# Reading a nanobody interface edit by edit: a fungal C6 finger domain protein

## The target and its site

The target is a C6 finger domain protein from leotiomyceta, a large group of fungi; the sequence used here may be only one domain of it. Proteins of this family are best known as fungal transcription regulators that hold zinc through a cluster of cysteines.

Target sequence: MINVNRSLFKLAFTNPCLMHASLAVALTYDRYLNTSSSSPRSLEECYHWSQSTALFNKKLREPVKTQDKDPIWGTAAALAVLTFSSPDAYRPEDSWPLKTGDDHLDWVSMISGKMSLWNMVDPLRNDSLFRVMAVTIAQMQAPLPDVGVEGIPEALASICQLNQTSTSESPYFYAAHAVSQILYLPDSEVTTGQTQLFTHRIEGPFKELLLSRDPVALLLLYIWYRKAGRSIWWVELRARVECPAICLYLQRYHADDVAVHALLQSDITIR

The binder is a nanobody, a single antibody domain that reaches its target mainly through three loops, CDR1, CDR2 and CDR3. Residues are numbered sequentially along each chain, not by an antibody scheme.

Starting nanobody: QVQLQESGGGLVQPGGSLRLSCAASGTNFRRSTLGWYRQAPGKERELVASIPRSGHRNYAESVEGRFTISRDNVKNTLYLQMNSLKPEDTAMYYCRDFSSVSWGQGTQVTVSS

The two are predicted to dock like this:
Amino acid sequence: MINVNRSLFKLAFTNPCLMHASLAVALTYDRYLNTSSSSPRSLEECYHWSQSTALFNKKLREPVKTQDKDPIWGTAAALAVLTFSSPDAYRPEDSWPLKTGDDHLDWVSMISGKMSLWNMVDPLRNDSLFRVMAVTIAQMQAPLPDVGVEGIPEALASICQLNQTSTSESPYFYAAHAVSQILYLPDSEVTTGQTQLFTHRIEGPFKELLLSRDPVALLLLYIWYRKAGRSIWWVELRARVECPAICLYLQRYHADDVAVHALLQSDITIR
Amino acid sequence: QVQLQESGGGLVQPGGSLRLSCAASGTNFRRSTLGWYRQAPGKERELVASIPRSGHRNYAESVEGRFTISRDNVKNTLYLQMNSLKPEDTAMYYCRDFSSVSWGQGTQVTVSS
Repeated sequence: MINVNRSLFKLAFTNPCLMHASLAVALTYDRYLNTSSSSPRSLEECYHWSQSTALFNKKLREPVKTQDKDPIWGTAAALAVLTFSSPDAYRPEDSWPLKTGDDHLDWVSMISGKMSLWNMVDPLRNDSLFRVMAVTIAQMQAPLPDVGVEGIPEALASICQLNQTSTSESPYFYAAHAVSQILYLPDSEVTTGQTQLFTHRIEGPFKELLLSRDPVALLLLYIWYRKAGRSIWWVELRARVECPAICLYLQRYHADDVAVHALLQSDITIR
Repeated sequence: QVQLQESGGGLVQPGGSLRLSCAASGTNFRRSTLGWYRQAPGKERELVASIPRSGHRNYAESVEGRFTISRDNVKNTLYLQMNSLKPEDTAMYYCRDFSSVSWGQGTQVTVSS
């Protein structure tokens, strides 16, 4: 990966949108290392994020040239990280799902927007700098089962009302399978691509369940945060706020739901 | 096969009230999260209210205090009581069973003087 990092560094010097995005991510990572609680972004982080977004949008309003494909993909990926690592509040009590209102889960739309660029830029094309990340991309796009519950912990399948005949007609189906792929891995073996299998499969019906504050969907996201946040730093930045917020929400408003609380209080993840 | 049938829409003056109903079939109604969406002309559908199996009610900020969602698990019917209606509430209202991917056909609510 040293050669990829050097190539991306050189690419950023000739592509201002990628340079600003890279600086914003680096400053965000630096803040993650230096704080244990949620804190506001610095003015410098916000500046670089804003400049990257403006330059990125300008680039997309013009025809995409071959030399623009790698900077566009790298910038889109970085902007997705920045969006995901920006919770809507600094304290759980002030965060979705406890916070009322309509303006939540913007990171799902950002990931969908990033992935809509796939056909335009083809990150796995032969001349792509991102070709060396083929394993990560394969993990993110790994096939999930078409039917059934193999690989899903029995308690989780039961609460999602999934059985051996269930398919993607259930809005829980892909989310439950995707979460289950990482639950039995040691934290040290959980990769970015494996965590992205979940985040890249929840657009549509599962996102609607989350926005409706369905307790089973919230529990699946909580479990995913508990696992992925131990291994992936930008997941932890959001999980620091939203994971406790989900826990508080379920305790406060769904206290009588025995099945939900059995899973909320159990640790079905491996360290 | 989930089937959702909305009713109760109509024309009403500002400040008026309407009660929407949604009859559901082919669903595990008692265990489902249910909700109402609306779509104004030229806008995206937006979630108005939801009610999970526990009965805890969630509302969009724009309708909180004015609208009340409720469910009757015996009749498999979802309701939306809309009070103090405003012209901004004019939209097609859709019932949703979040445990499936199905939508109802919608019922039109028009608030005008």

Every structure, contact, gain, loss and neutral result below is a computational estimate, not a measurement.

The site mixes helices and loops. The target's helices contribute greasy and aromatic residues such as Y172, L209, Y249 and Y253, along with the acidic E208. Its loops contribute Q161, E169, P171, R213 and the acidic D214 and D257. So the surface offers negative charge, aromatic rings and polar groups side by side.

In the starting model, CDR1 of the binder sits near Q161 and D214. CDR2 runs past S212, R213, Y249, H254 and D257, where binder R53 forms a salt bridge with D257. CDR3 covers P205, E208, L209 and S212, with binder R96 in a salt bridge to E208. Each variant below is compared with the template, meaning the best design so far. At the outset, that is the starting nanobody.

## S99R

The first variant carries S99R, in CDR3. Engineered into the template, this edit is predicted to loosen binding by a wide margin, so the template stays as it is. The original S99 makes only glancing contact with the target's P171 and Y172. For R99 the model finds no dependable placement, so its new contacts can't be read. One plausible reason for the loss is that arginine brings a long, charged side chain to a spot beside a proline and an aromatic ring.

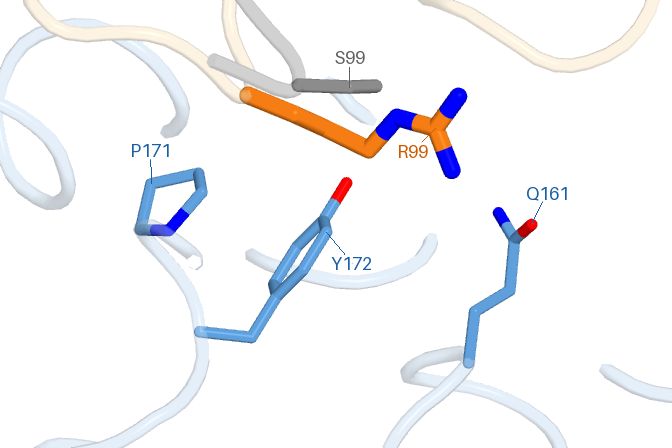
S99R in CDR3, with the variant laid onto the earlier design's pose: old side chain gray, new one orange, and target residues Q161, P171 and Y172 blue. Here and below, any dashes link polar atoms that lie close in one sampled model; the text follows the consensus of the predictions, so the two can differ.

## T33V

The next variant carries T33V, in CDR1. The predicted binding call is a large loss, and the template is unchanged. T33 hydrogen-bonds to the target's D214 and packs against it. Valine is similar in size but has no polar group, and the model can't place it with confidence. The loss may reflect a greasy side chain set beside a charged aspartate.

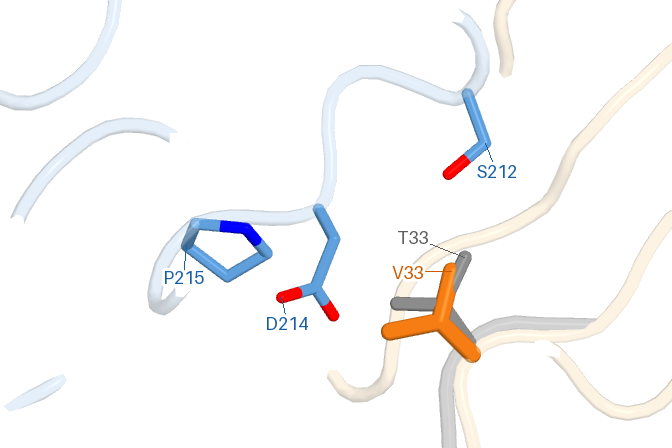
T33V in CDR1, with the variant laid onto the earlier design's pose, near target residues S212, D214 and P215.

## P52T with V101Q

This variant combines P52T in CDR2 with V101Q in CDR3. Should the pair be adopted, the model expects the target to be held more tightly, and both edits enter the template. P52 packs only on the target's H254; T52 packs on R213, P215 and H254 and hydrogen-bonds to H254. V101 packs on P205; Q101 packs on P171 and P205, and its side chain hydrogen-bonds to the backbone of E169.

There are shifts elsewhere too. Binder H56 gains a hydrogen bond to Y249, and the N58 side chain gains one to the backbone of G101. The like-charge proximity of binder E46 to target D102 disappears, while S50 loses its hydrogen bond to the backbone of S212. New polar partners at both sites may help, but the edits arrive together, so the gain can't be divided between them.

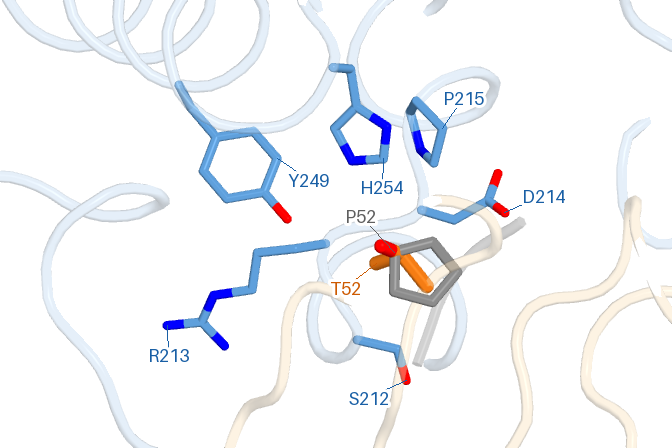
P52T in CDR2, shown with target residues S212, R213, D214, P215, Y249 and H254.

## T33H

The variant here carries T33H, returning to the CDR1 position that faces D214. The comment attached to it is that it seems to hurt binding, by prediction, and the template stands. The contacts look respectable: H33 packs on the target's L209, S212 and D214 and hydrogen-bonds to S212. But its hydrogen bond to D214 is gone, and so are T52's hydrogen bond to H254 and S54's packing on H254. Histidine is much bulkier than threonine, and that bulk may disturb the neighboring CDR2 contacts.

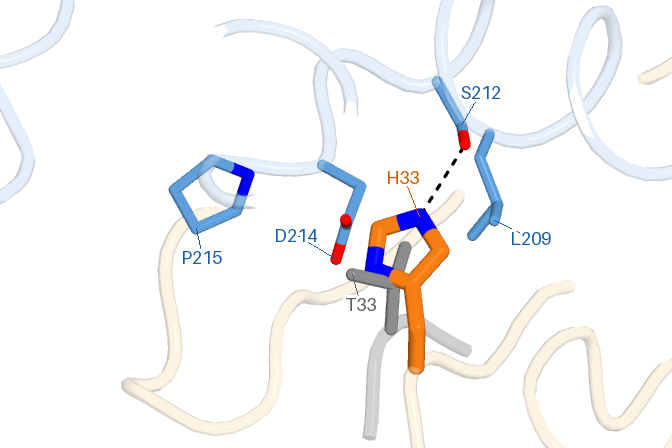
T33H in CDR1, shown with target residues L209, S212, D214 and P215.

## T33G with Y59N

This variant joins T33G in CDR1 to Y59N at the end of CDR2. Engineered into the template, the pair is predicted to preserve binding at about the same level, and the template is kept. G33 has no lasting contact with the target, so the link to D214 is lost. Residue 59 only brushes the target's G101, both as tyrosine and as asparagine. Around them, T52 loses its packing on P215 and its hydrogen bond to H254, and N58 loses its packing on R213, while Y37 gains packing on E208 and A60 on D102.

The contacts alone don't explain why so much change comes out neutral. Because the edits are paired, one could also be masking the other. Still, the result warns against treating the T33 to D214 hydrogen bond as indispensable.

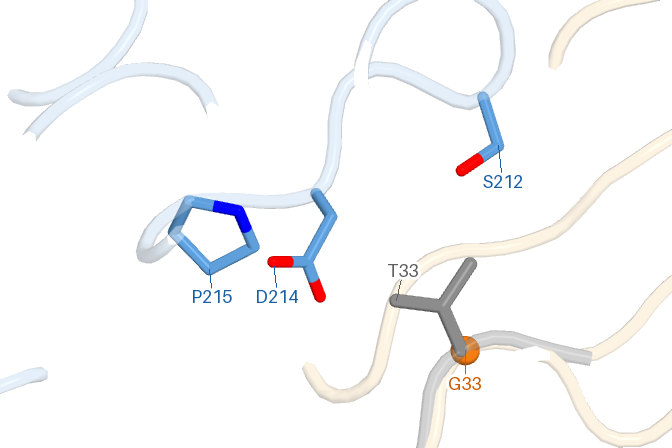
T33G in CDR1, shown with target residues S212, D214 and P215.

## S99V

The variant carries S99V, at the CDR3 position where arginine was tried. The predicted binding call is a gain, and V99 joins the template. S99 only grazes P171, Y172 and L209, whereas V99 packs on Y172. Binder R53 also picks up packing on P215. A compact, nonpolar side chain plausibly suits the aromatic face of Y172 better than a small polar one.

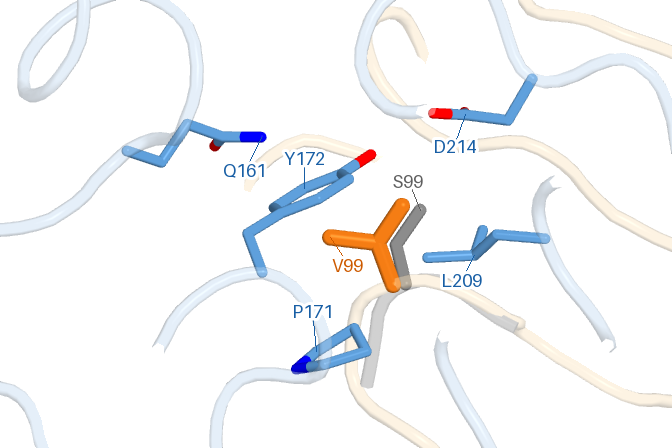
S99V in CDR3, shown with target residues Q161, P171, Y172, L209 and D214.

## N58I

This variant carries N58I, toward the end of CDR2. Should it be adopted, the target is expected to be held more tightly, and I58 enters the template. The exchange is instructive. N58 uses its side chain to hydrogen-bond to the backbone of the target's G101; I58 gives that up and packs on R213 instead. The likely inference is that added nonpolar bulk is worth more here than that one polar contact.

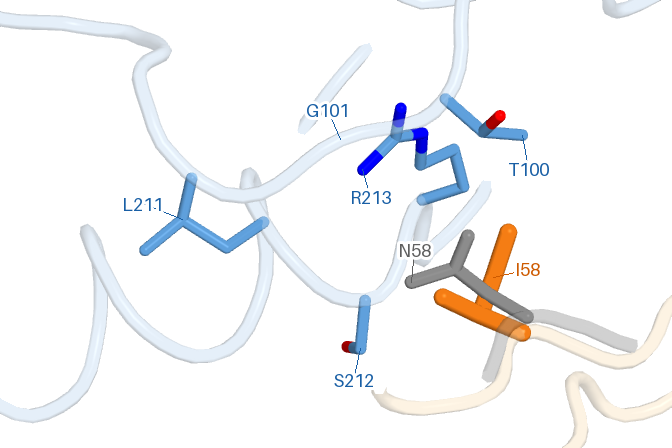
N58I in CDR2, shown with target residues T100, G101, L211, S212 and R213.

## V99Y

The variant carries V99Y, in CDR3 beside Y172. The comment on this edit is that it seems to hurt binding, again as a prediction, so V99 remains. Y99 keeps the packing on Y172, adds packing on Q161 and hydrogen-bonds to the backbone of Q161. Elsewhere, S50 gains a hydrogen bond to S212, and E61 gains packing on G101 and D102, while T52 loses its hydrogen bond to H254. Contacts gained and binding predicted thus point in opposite directions. Tyrosine may simply be too large for a place that valine fills well.

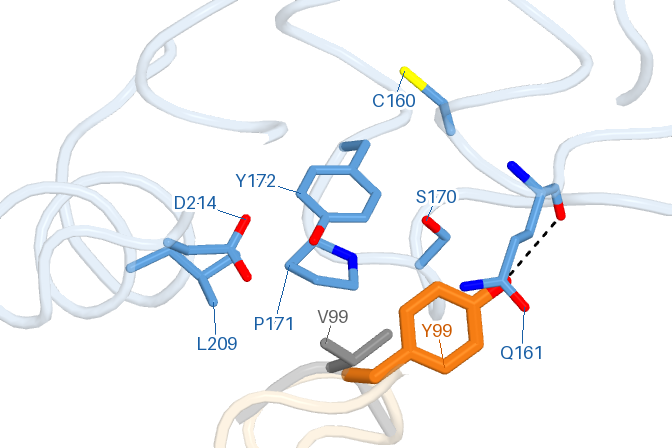
V99Y in CDR3, shown with target residues C160, Q161, S170, P171, Y172, L209 and D214.

## N28F with R53T and F98S

This variant changes all three loops at once: N28F in CDR1, R53T in CDR2 and F98S in CDR3. Engineered into the template, the set is predicted to loosen binding greatly, and none of it is kept. N28 hydrogen-bonds to Q161, but F28 finds no stable partner. R53 has a salt bridge to D257 and packing on P215; T53 merely skims P215 and H254. F98 packs on E208, L209 and S212, while S98 keeps only L209 and adds a hydrogen bond to E208. T52's hydrogen bond to H254 and V99's packing on Y172 also vanish.

Losing a positive charge opposite D257 is a plausible contributor, but this variant can't say how much each edit costs.

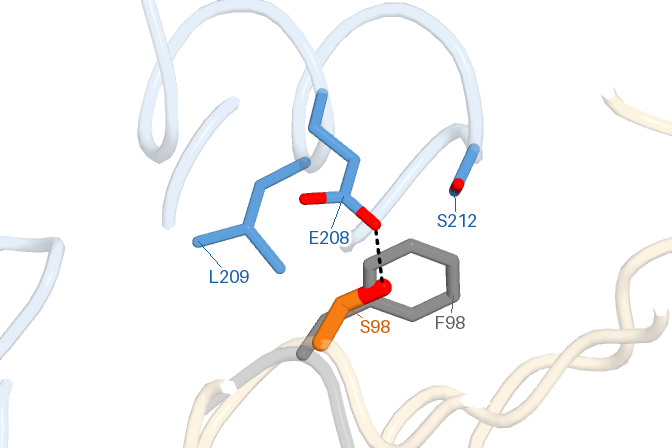
F98S in CDR3, shown with target residues E208, L209 and S212.

## H56L with R96H and Q101R

The variant combines H56L in CDR2 with R96H and Q101R in CDR3. The predicted binding call is a large loss, and the template holds. In the template, H56 packs on Y249 and Y253 and hydrogen-bonds to Y249, R96 forms the salt bridge with E208, and Q101 hydrogen-bonds to the backbone of E169 while packing on P171 and P205. None of the replacements is placed reliably, so what they do at the interface is unknown. Histidine carries a positive charge less dependably than arginine, which could weaken the pairing with E208, but the three edits can't be separated.

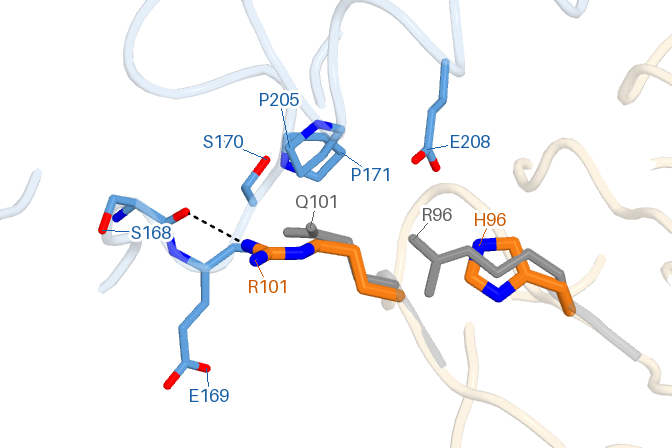
Q101R and R96H in CDR3, shown with target residues S168, E169, S170, P171, P205 and E208.

## S32N

This variant carries S32N, in CDR1. Should it be adopted, the target is expected to be held about equally tightly, and the template is not changed. S32 has no lasting contact with the target, whereas N32 hydrogen-bonds to Q161. A new hydrogen bond with no predicted benefit is a useful reminder: polar groups give up contacts with water to pair with each other, so the net value can be close to nothing.

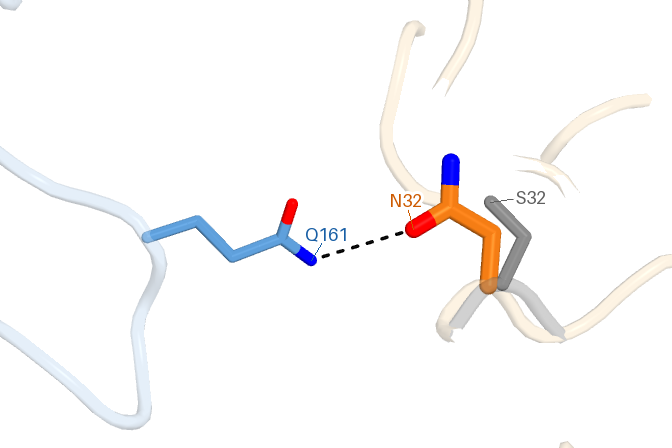
S32N in CDR1, shown with target residue Q161.

## V99R

The variant carries V99R, placing arginine at this CDR3 position in the newer template. The comment on it is that it seems to hurt binding badly, as predicted, and V99 stays. This time the side chain is placed: R99 hydrogen-bonds to Q161 and packs on it, but abandons Y172. T52's hydrogen bond to H254 is lost as well. As with S99R, a long charged side chain appears poorly suited to this spot.

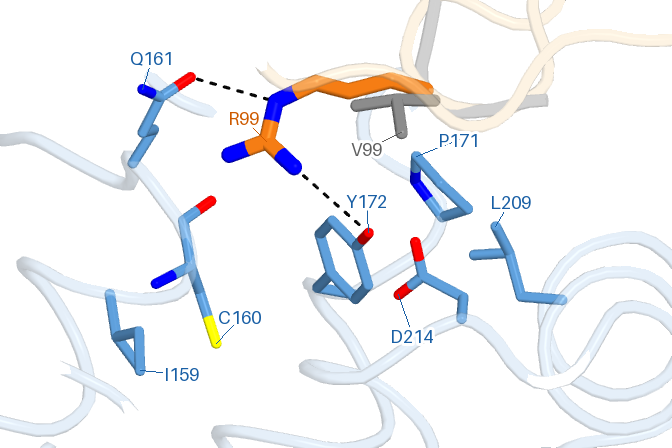
V99R in CDR3, shown with target residues I159, C160, Q161, P171, Y172, L209 and D214.

## R53K

This variant carries R53K, in CDR2 opposite D257. Engineered into the template, it is predicted to loosen binding, so R53 is retained. K53 preserves the salt bridge with D257 but loses the packing on P215. Lysine matches arginine's charge but not its broad head group, which may be why the swap is not neutral.

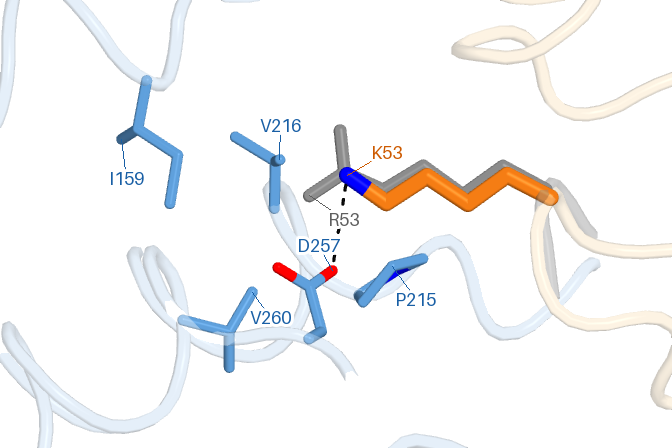
R53K in CDR2, shown with target residues I159, P215, V216, D257 and V260.

## Q101G

The variant carries Q101G, in CDR3. The predicted binding call is a loss, and Q101 stays in the template. Q101 hydrogen-bonds through its side chain to the backbone of E169 and packs on P171 and P205; G101 makes no lasting contact. With only this edit in play, the likely reading is that the glutamine side chain contributes to binding.

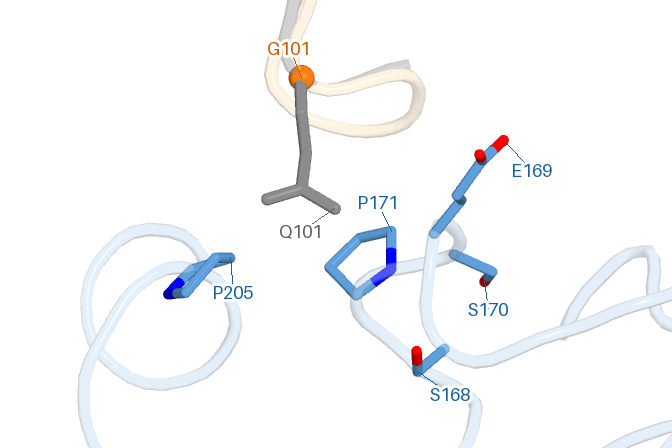
Q101G in CDR3, shown with target residues S168, E169, S170, P171 and P205.

## R31Y with S32N and H56F

This variant combines R31Y and S32N in CDR1 with H56F in CDR2. Should all three be adopted, the target is expected to be held more tightly, and they enter the template together. Y31 only skims Q161, on which R31 packs. N32 hydrogen-bonds to Q161, and N28 now packs there too. F56 gives up H56's hydrogen bond to Y249 but packs on R213, Y249 and Y253.

An aromatic, nonpolar ring plausibly suits a patch containing two tyrosines. S32N alone is predicted neutral in the preceding template, which hints that the gain lies with the other edits or the combination, without settling which.

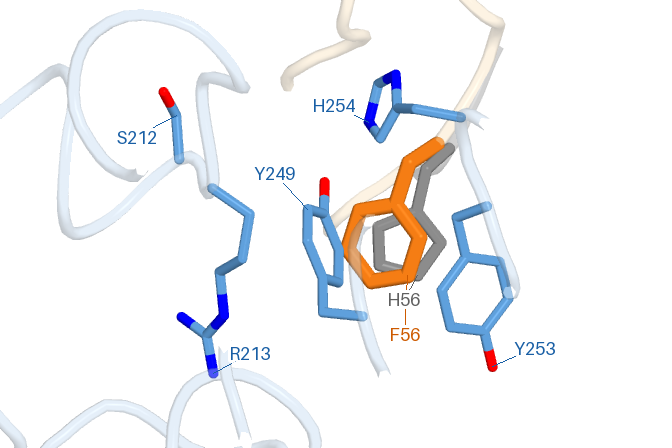
H56F in CDR2, shown with target residues S212, R213, Y249, Y253 and H254.

## R53K in the newer template

The variant again carries R53K, now alongside Y31, N32 and F56. The comment is the same as before: it seems to hurt binding, by prediction, and R53 is kept. Here K53 retains both the salt bridge with D257 and the packing on P215, while Y37 loses a hydrogen bond to E208. Lost P215 packing therefore can't account for both results. Arginine's larger head group remains a reasonable inference, though the contacts don't prove it.

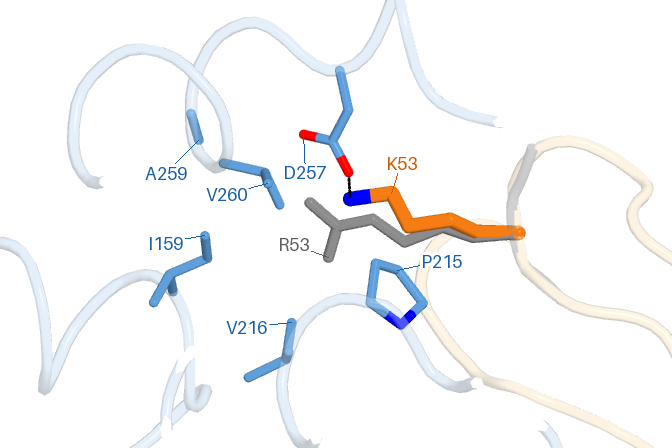
R53K in CDR2, shown with target residues I159, P215, V216, D257, A259 and V260.

## The resulting design

The best design overall is the template that carries P52T, V101Q, S99V, N58I, R31Y, S32N and H56F. It is predicted to bind far better than the starting nanobody, with a confidently modeled interface.

Final nanobody: QVQLQESGGGLVQPGGSLRLSCAASGTNFRYNTLGWYRQAPGKERELVASITRSGFRIYAESVEGRFTISRDNVKNTLYLQMNSLKPEDTAMYYCRDFVSQSWGQGTQVTVSS

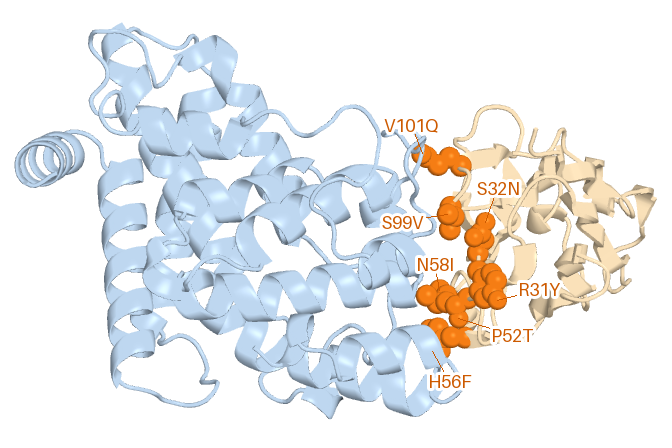
The whole final complex, with the target pale blue, the binder pale orange, and the side chains that differ from the start shown as orange spheres.

## What this target asks of a binder

The predictions favor a binder that matches each part of this mixed surface in kind. In CDR2, position 53 wants arginine opposite D257: lysine is predicted worse in both templates, even with its salt bridge intact. Position 58 favors nonpolar bulk against R213. Position 56 probably favors an aromatic ring beside Y249 and Y253, and position 52 a small polar residue near H254, though both of those edits were accepted only in company.

In CDR3, position 99 has the clearest record. Compact, nonpolar valine is favored beside Y172, tyrosine is predicted worse, and arginine is much worse in both settings. Position 101 favors glutamine, which reaches the backbone of E169; removing its side chain is predicted to cost binding. R96 and F98 are sensibly kept for their contacts with E208 and its neighbors, but they were changed only within groups, so their individual worth is untested.

In CDR1, threonine is the safe choice at position 33. Valine and histidine are predicted to hurt there, while glycine, tested only alongside Y59N, comes out neutral. Asparagine at position 32 is tolerated rather than clearly useful.

What to avoid, then, is a long charged side chain next to Y172, a greasy one facing D214, and any swap at position 53 that keeps the charge but gives up arginine. The broader lesson is to judge a side chain by how its size and polarity suit its surroundings, because a longer list of contacts does not reliably mean tighter predicted binding.